# Side-chain chemistry of a minibinder against a fungal carbonic anhydrase

An exposed helix offers no deep pocket, so a binder must cover its nonpolar patches while compensating the polar groups that it strips of water. This was the problem posed by the N-terminal helix and adjoining loop of a carbonic anhydrase from leotiomyceta.

Target sequence: MTHGNPDVFDLALAQNKSWAYRTAAEDPNLFPSLASGQKPEILWIGCADSRIPETTVLGLKPGDIFVHRNIANILHPGDVNAQSVIEYAVVYLQVKHVVICGHTSCGGVNAALGNKKLGVIDTWLHPLRSLRMQHNKDLRDLSQPEAALKLVELNVRKGVQVLKENPAIIDAVRERGLQLHGIVYQVANGELKELDTSDSPEDEADRKAAFQLEP

Starting minibinder, 65 residues: GLTEKEAVREFFDLADEALKKFYLDEEKLERVEYYMEEFFKQVKKGSSKEVFDELIDLMKELLNE

Here is the predicted structure of the unmutated complex.
Amino acid sequence: MTHGNPDVFDLALAQNKSWAYRTAAEDPNLFPSLASGQKPEILWIGCADSRIPETTVLGLKPGDIFVHRNIANILHPGDVNAQSVIEYAVVYLQVKHVVICGHTSCGGVNAALGNKKLGVIDTWLHPLRSLRMQHNKDLRDLSQPEAALKLVELNVRKGVQVLKENPAIIDAVRERGLQLHGIVYQVANGELKELDTSDSPEDEADRKAAFQLEP
Amino acid sequence: GLTEKEAVREFFDLADEALKKFYLDEEKLERVEYYMEEFFKQVKKGSSKEVFDELIDLMKELLNE
Repeated sequence: MTHGNPDVFDLALAQNKSWAYRTAAEDPNLFPSLASGQKPEILWIGCADSRIPETTVLGLKPGDIFVHRNIANILHPGDVNAQSVIEYAVVYLQVKHVVICGHTSCGGVNAALGNKKLGVIDTWLHPLRSLRMQHNKDLRDLSQPEAALKLVELNVRKGVQVLKENPAIIDAVRERGLQLHGIVYQVANGELKELDTSDSPEDEADRKAAFQLEP
Repeated sequence: GLTEKEAVREFFDLADEALKKFYLDEEKLERVEYYMEEFFKQVKKGSSKEVFDELIDLMKELLNE
């Protein structure tokens, strides 16, 4: 217990002690095994939104999932942070699945549908505003909740396309059957919905011609 | 076994409740931690149901203070 003005952080530290003892009692091999290394089978790319902690909502344990989170689960092709996580997960950890998870009631998506200046966040949200512009005919006559959901889905689909353009992912799909998924978390009920992100054979061929690289 | 699994679940559910109730009470928090440490030692030893029940009862008594 800490002294001074008590808050949620003091409670969190106390709860961690209980969690660690309980977890070790339920599975005595877990922490010793994790100390020797990790073997996650999933890379999760999700939003930083506090309501969507992937490990909790999937019922997973430490070691089960490799994680990147950012504002609005945006995947910029040139973002070294996200791309380093992807390379580590795909090349070194050899995960079997890569997941882009968007969510309903997304603050970044809502911001991108509006025109208020947000400073540096506008630079981060640029791909969302680009999607809004590109799909304006589909979005402009929708209610705000409907437009937001559609933009959430467009952003997830764009993220999956960026993954498909990554040469390490192209190799892993071809060589070991790596699977890619786009999903949406529904904040109102806690359920996940998987999107169809399959390509036409023509789109797949065009992408491989441009992005499959040689040693 | 199942009895041990049930005891672990019950004890740590009570411990979680006690932590939420008492995390601002330094003396009671130390007692919760002591009971958690003792319970874990008994799990590692493969102790009897009676020993687990005693520690569960101690945690229940603490919660009623």

Each mutant was made from the working design, the best obtained so far, and compared with it. All structures and effects on binding were computed, and are plausible estimates rather than measurements.

## R9S/K20P

Predicted affinity after R9S/K20P stood far above that of the starting design. In the binder's first helix, S9 only grazed target R22, as R9 had. K20 had brushed target L11 and Q15, whereas P20 rested against L11. Better nonpolar contact and less positive charge near target R22 may both have helped, but their shares could not be separated. Both substitutions were kept.

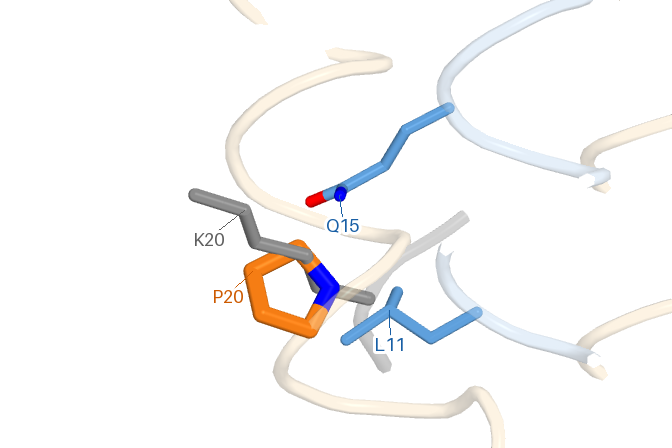
K20P beside target L11 and Q15, with the old side chain gray, the new one orange and target residues blue. Throughout, dashed lines are the polar contacts of just the one model drawn; the discussion ignores those that don't recur across predictions.

## F12W/D13G

Checked computationally, F12W/D13G looked like a severe downgrade. In the first helix, F12 had lain against target S18, Y21 and R22, and D13 had formed a salt bridge with that arginine. The mutant could not be placed reliably, so crowding by the larger indole and loss of the charge pair remained conjectures.

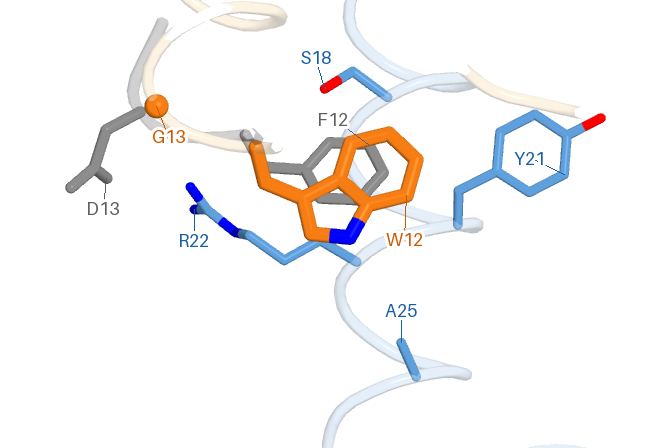
F12W/D13G near target S18, Y21, R22 and A25.

## E37V/F40Q

Binding of E37V/F40Q was predicted to be weaker than that of the working design. In the second helix, V37 met target Y21 more closely than E37 had, but Q40 retained only Y21 from the target patch of Y21, A24 and A25 that F40 had covered. Binder P20 also lost target L11. A polar amide probably suited the alanine methyl groups less well than a ring.

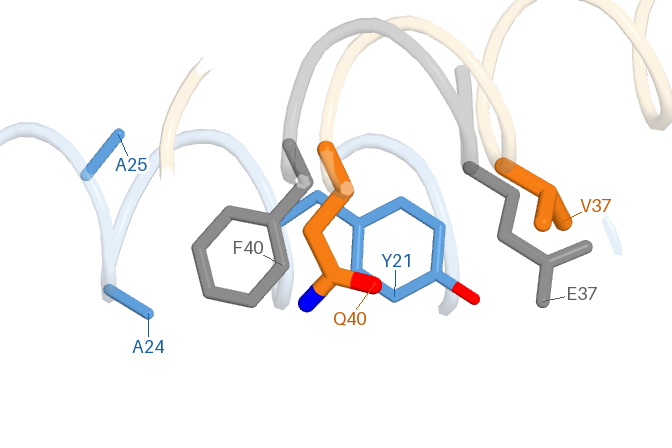
E37V/F40Q with target Y21, A24 and A25.

## L29F/E30N

L29F/E30N made the binder superior to the working design in predicted binding. Early in the second helix, L29 had scarcely reached target A14, while F29 lay against D10, L11 and A14. N30 met target M1, where E30 had lacked a steady partner. The broader coverage plausibly outweighed the loss of contact between binder P20 and target L11, and the pair was carried forward.

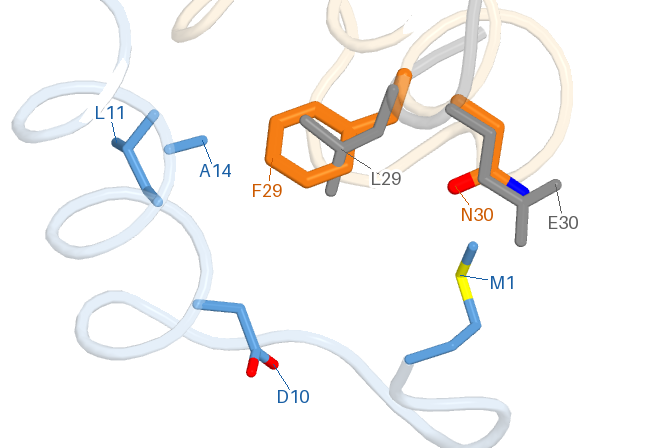
L29F/E30N beside target M1, D10, L11 and A14.

## F40Y/K45A

The prediction for F40Y/K45A amounted to a neutral change. Y40 covered target Y21 and A24 just as F40 had, suggesting room for the added hydroxyl. Position 45, late in the second helix, had no lasting target contact as either lysine or alanine. The pair was not adopted.

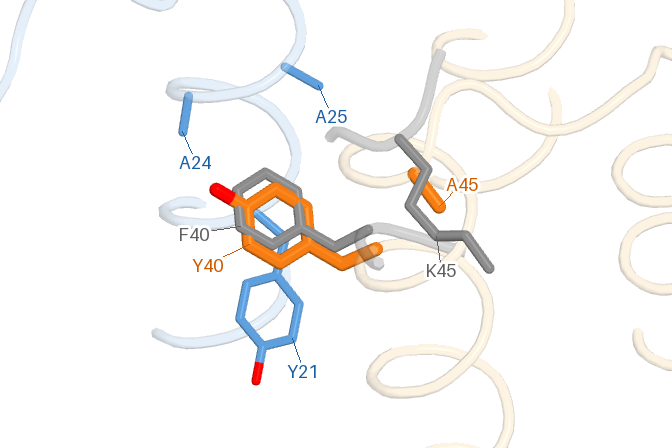
F40Y/K45A with target Y21, A24 and A25.

## L24R/E26K

The modelled binding of L24R/E26K paralleled that of the working design. In the binder's loop, L24 had skimmed target P6, and R24 skimmed N5 and P6. At the start of the second helix, K26 settled against target P6, replacing the faint contacts of E26 with target T2 and H3. This edge seemed to tolerate positive charge without rewarding it, and neither substitution was kept.

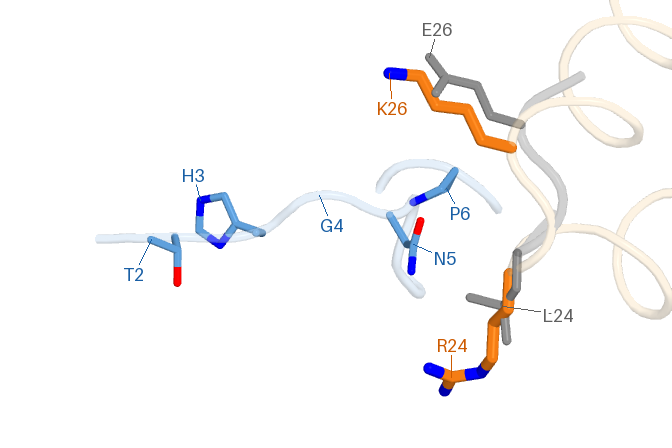
L24R/E26K along target residues T2 to P6.

## V32I/F40Y

Computed affinity after V32I/F40Y rose above that of the working design. Neither valine nor isoleucine at position 32, in the second helix, contacted the target steadily. Y40 preserved the ring's contacts with target Y21 and A24, and binder V43 lost target A25, so the contacts did not explain the gain. The neutral F40Y/K45A result hinted that I32 improved packing within the binder, although it was never tested alone. Both substitutions were retained.

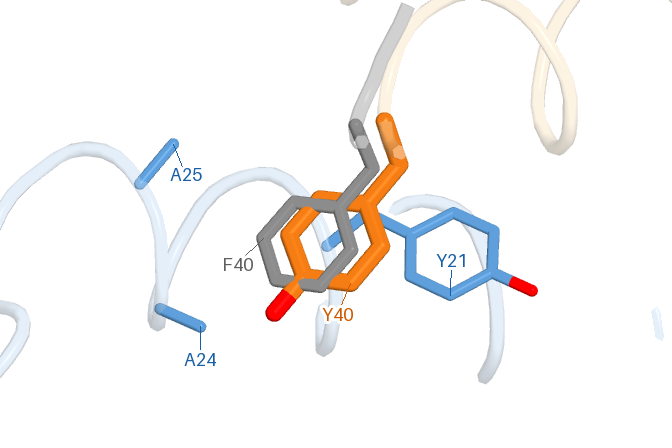
F40Y beside target Y21, A24 and A25.

## E26D/E33D

In silico, E26D/E33D looked like a downgrade. Binder E26, which by now rested on target P6, gave way to an aspartate that only brushed target M1 and T2, and binder F29 lost P6 too. D33, midway along the second helix, kept the salt bridge to target K17 but leaned on that lysine instead of target A14. Since charge was conserved, shorter reach was the likelier cause.

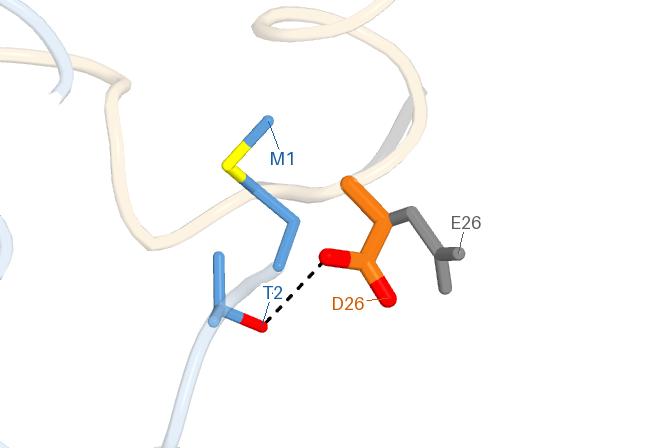
E26D near target M1 and T2, with the old binder laid onto the new pose.

## F12W/M36N

For F12W/M36N, predicted binding was far weaker than that of the working design. W12 kept target Y21 and R22 and reached A25, but lost the contact with S18 and the backbone hydrogen bond to R22. In the second helix, N36 hydrogen-bonded to target S18 yet gave up methionine's contact with A14. Binder V8 lost target A25, and binder D16 its hydrogen bond to target S18. A second poor result with tryptophan suggested that its bulk disturbed neighbouring contacts.

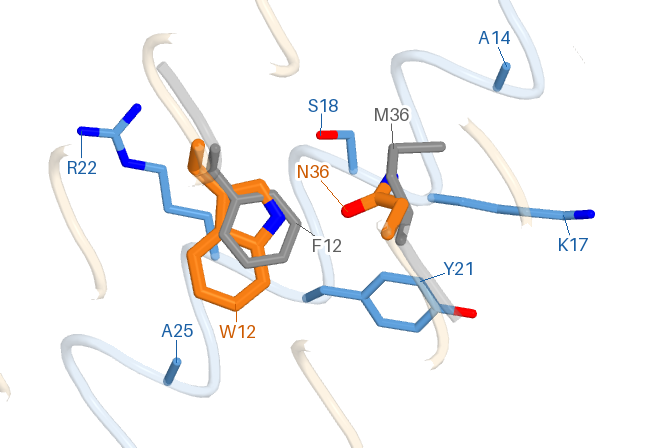
F12W/M36N among target A14, S18, Y21, R22 and A25.

## A7L/E33L

A7L/E33L left the binder on par with the working design in expected affinity. Position 7, in the first helix, remained off the interface. L33 kept target A14 but forfeited the salt bridge to K17, while binder M36 and V43 gained target K17 and A25, respectively. Either the charge pair was worth little or the new packing offset its loss. The working design was unchanged.

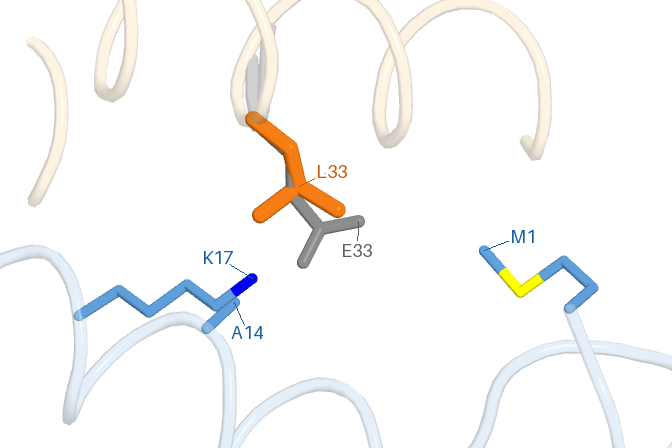
E33L with target M1, A14 and K17.

## D16N/Y23R

The computed verdict on D16N/Y23R was a major setback. N16, in the first helix, still hydrogen-bonded to target S18 but lacked the charge for a salt bridge with R22. In the loop, R23 held target L11 but lost tyrosine's contact with D7. Binder S9 gained a hydrogen bond to target R22 as binder F12 lost its own. Removing the acid, the ring or both could have been responsible.

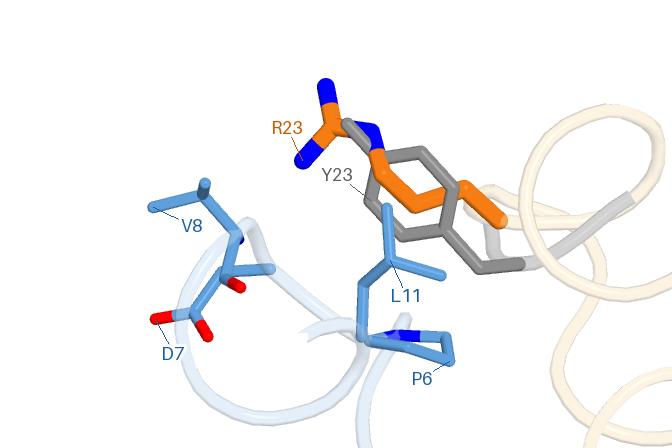
Y23R near target P6, D7, V8 and L11.

## Y23N/E37F

Y23N/E37F greatly underperformed the working design in modelled binding. N23 retained target L11 but not D7, and binder E26 slipped off target P6. F37, like the glutamate before it, hardly met target Y21. The contacts therefore pointed to the missing tyrosine, whose broad ring a small amide was unlikely to replace.

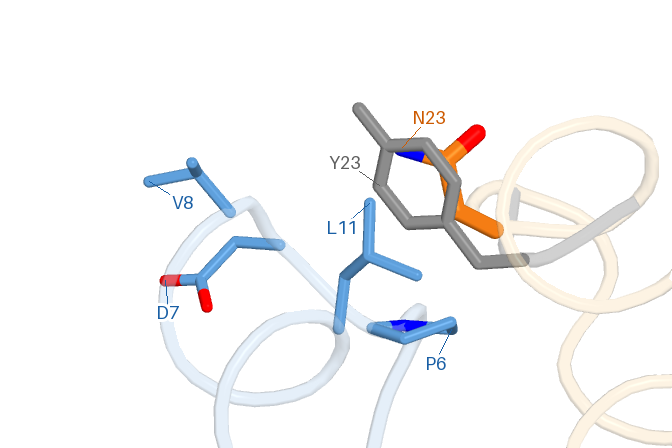
Y23N near target P6, D7, V8 and L11.

## E33L/L63A

Predicted affinity after E33L/L63A stood level with that of the working design. L33 again kept target A14 without the K17 salt bridge, and binder M36 again met that lysine. Position 63, in the third helix, had no steady target contact before or after. The result supported the view that this bridge was dispensable, but the pair was not retained.

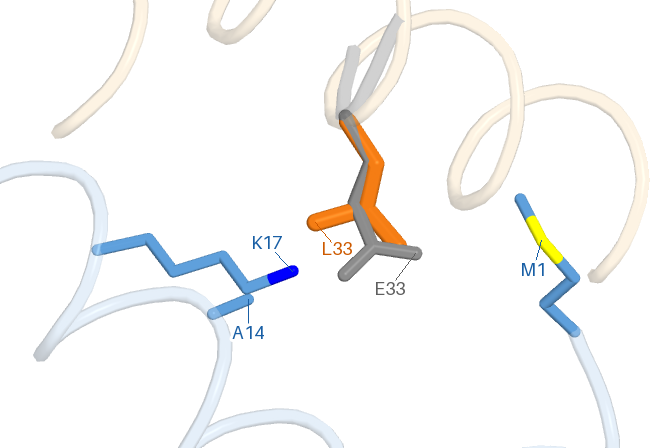
E33L beside target M1, A14 and K17.

## F12L/L24K

By computation, F12L/L24K appeared to be a steep downgrade. L12 still touched target S18, Y21 and R22 but lost the backbone hydrogen bond to R22, while K24 stayed as marginal to target P6 as leucine had been. Elsewhere, binder E33 lost target A14 and K17, and binder Y40 engaged K17. Because position 24 had tolerated arginine, removal of the flat phenyl ring was the more probable cause.

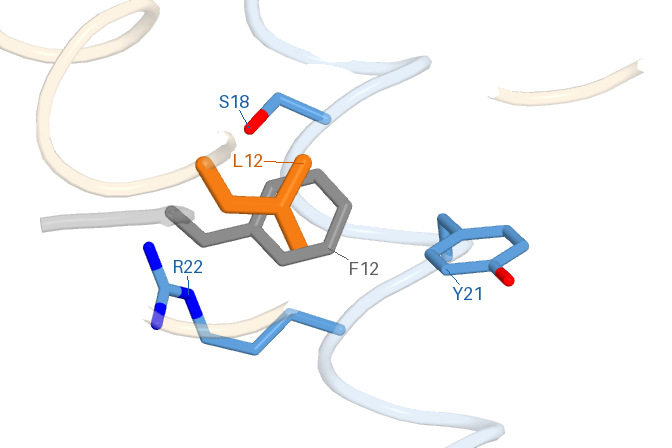
F12L against target S18, Y21 and R22.

## D16N/P20Q

Binding of D16N/P20Q was computed to be far weaker than that of the working design. Q20 formed a hydrogen bond to target Q15, which proline had merely grazed. N16 kept its bond to target S18, but target R22 again lost both its salt bridge to position 16 and its backbone hydrogen bond with binder F12. The recurrence suggested that a neutral amide could not stand in for this carboxylate.

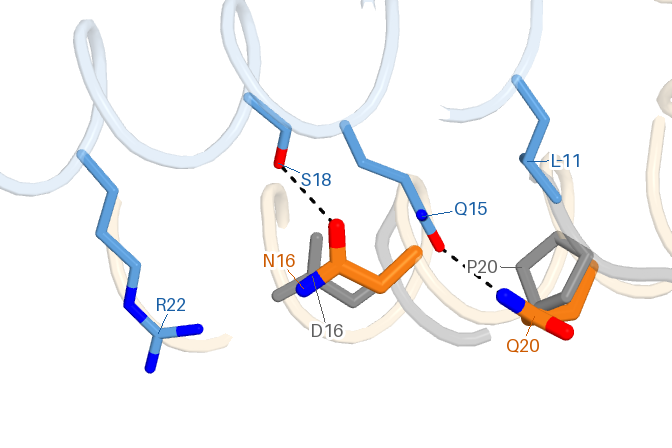
D16N/P20Q with target L11, Q15, S18 and R22.

## D16S/Y23L

D16S/Y23L was predicted to make the binder much inferior to the working design. S16 only brushed target Q15 and S18, losing both the hydrogen bond and the salt bridge of aspartate. L23 touched target P6, D10 and L11 in place of D7 and L11. The binder shifted as a whole, and its F12 lost target S18, consistent with a loosened anchor on the first helix.

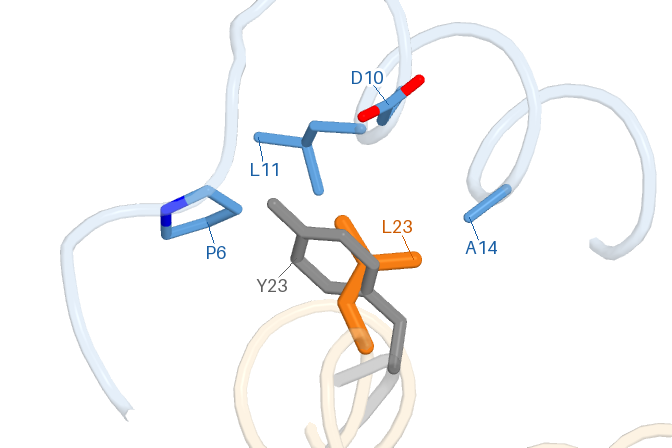
Y23L near target P6, D10, L11 and A14, with the old binder laid onto the new pose.

## D13Q/F29M

For D13Q/F29M, the prediction was a large setback. Q13 made only glancing contact with target R22, where aspartate had formed a salt bridge. F29 had spanned target P6, D10 and A14, whereas the flexible M29 scarcely reached A14. Either loss might have dominated, and new contacts from binder E33 and M36 to target K17 apparently did not compensate.

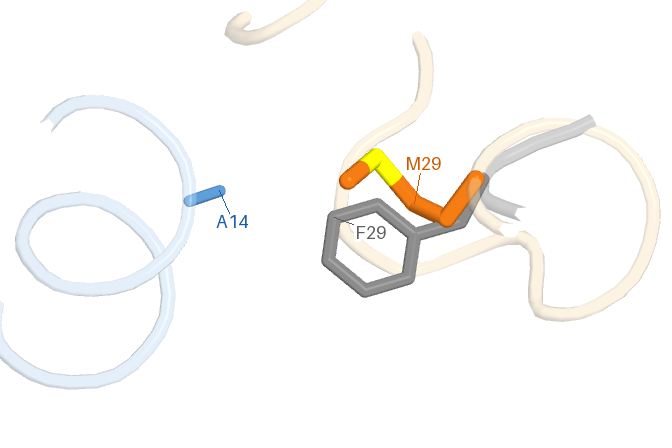
F29M beside target A14, with the old binder laid onto the new pose.

## F12D/F29D

The expected binding of F12D/F29D fell far short of that of the working design. The two rings had covered separate target patches, F12 at S18, Y21 and R22, and F29 at P6, D10 and A14. No dependable arrangement emerged for the mutant, but small, charged aspartates would presumably cover less surface and be costly to bury.

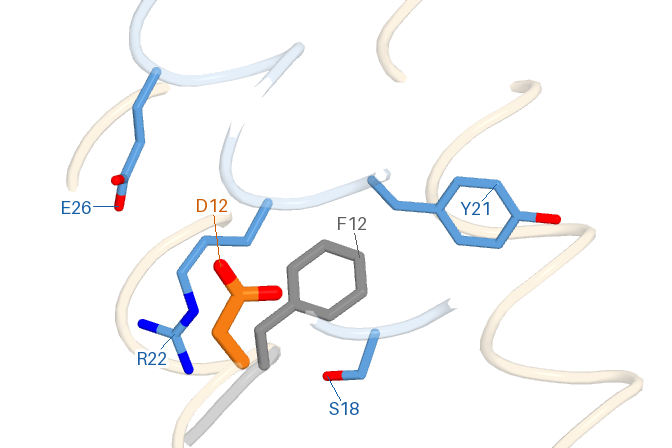
F12D near target S18, Y21, R22 and E26, with the mutant laid onto the earlier design's pose.

## The resulting design and the preferences of the site

The best design overall was R9S/K20P/L29F/E30N/V32I/F40Y, which had a confidently modelled interface and was predicted to bind far better than the start.

Final sequence: GLTEKEAVSEFFDLADEALPKFYLDEEKFNRIEYYMEEFYKQVKKGSSKEVFDELIDLMKELLNE

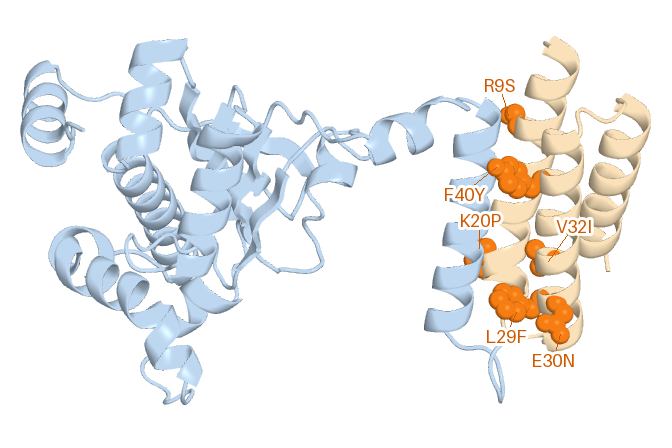
The final complex, with the target pale blue, the binder pale orange and side chains that differ from the start as orange spheres.

The predictions favored aromatic coverage along the target helix, combined with acidic partners for target R22. On the binder's first helix, this meant phenylalanine at 12 against target S18, Y21 and R22, with aspartates at 13 and 16 pairing with the arginine. Toward the target's N-terminus, they favored tyrosine at binder position 23 over target D7 and L11, and phenylalanine at 29 over target P6, D10 and A14. Methionine at 36 and either phenylalanine or tyrosine at 40 completed the cover of target Y21.

Binder position 33 accepted glutamate or leucine, both reaching target A14, and position 26 accepted glutamate or lysine, but shortening both to aspartate was disfavored. Since substitutions came in pairs, these assignments remained inferences. Within that limit, the predictions argued against replacing binder F12 with anything larger or smaller that was tried, neutralizing D13 or D16, placing a short amide at 36, or removing the rings at 23, 29 and 40.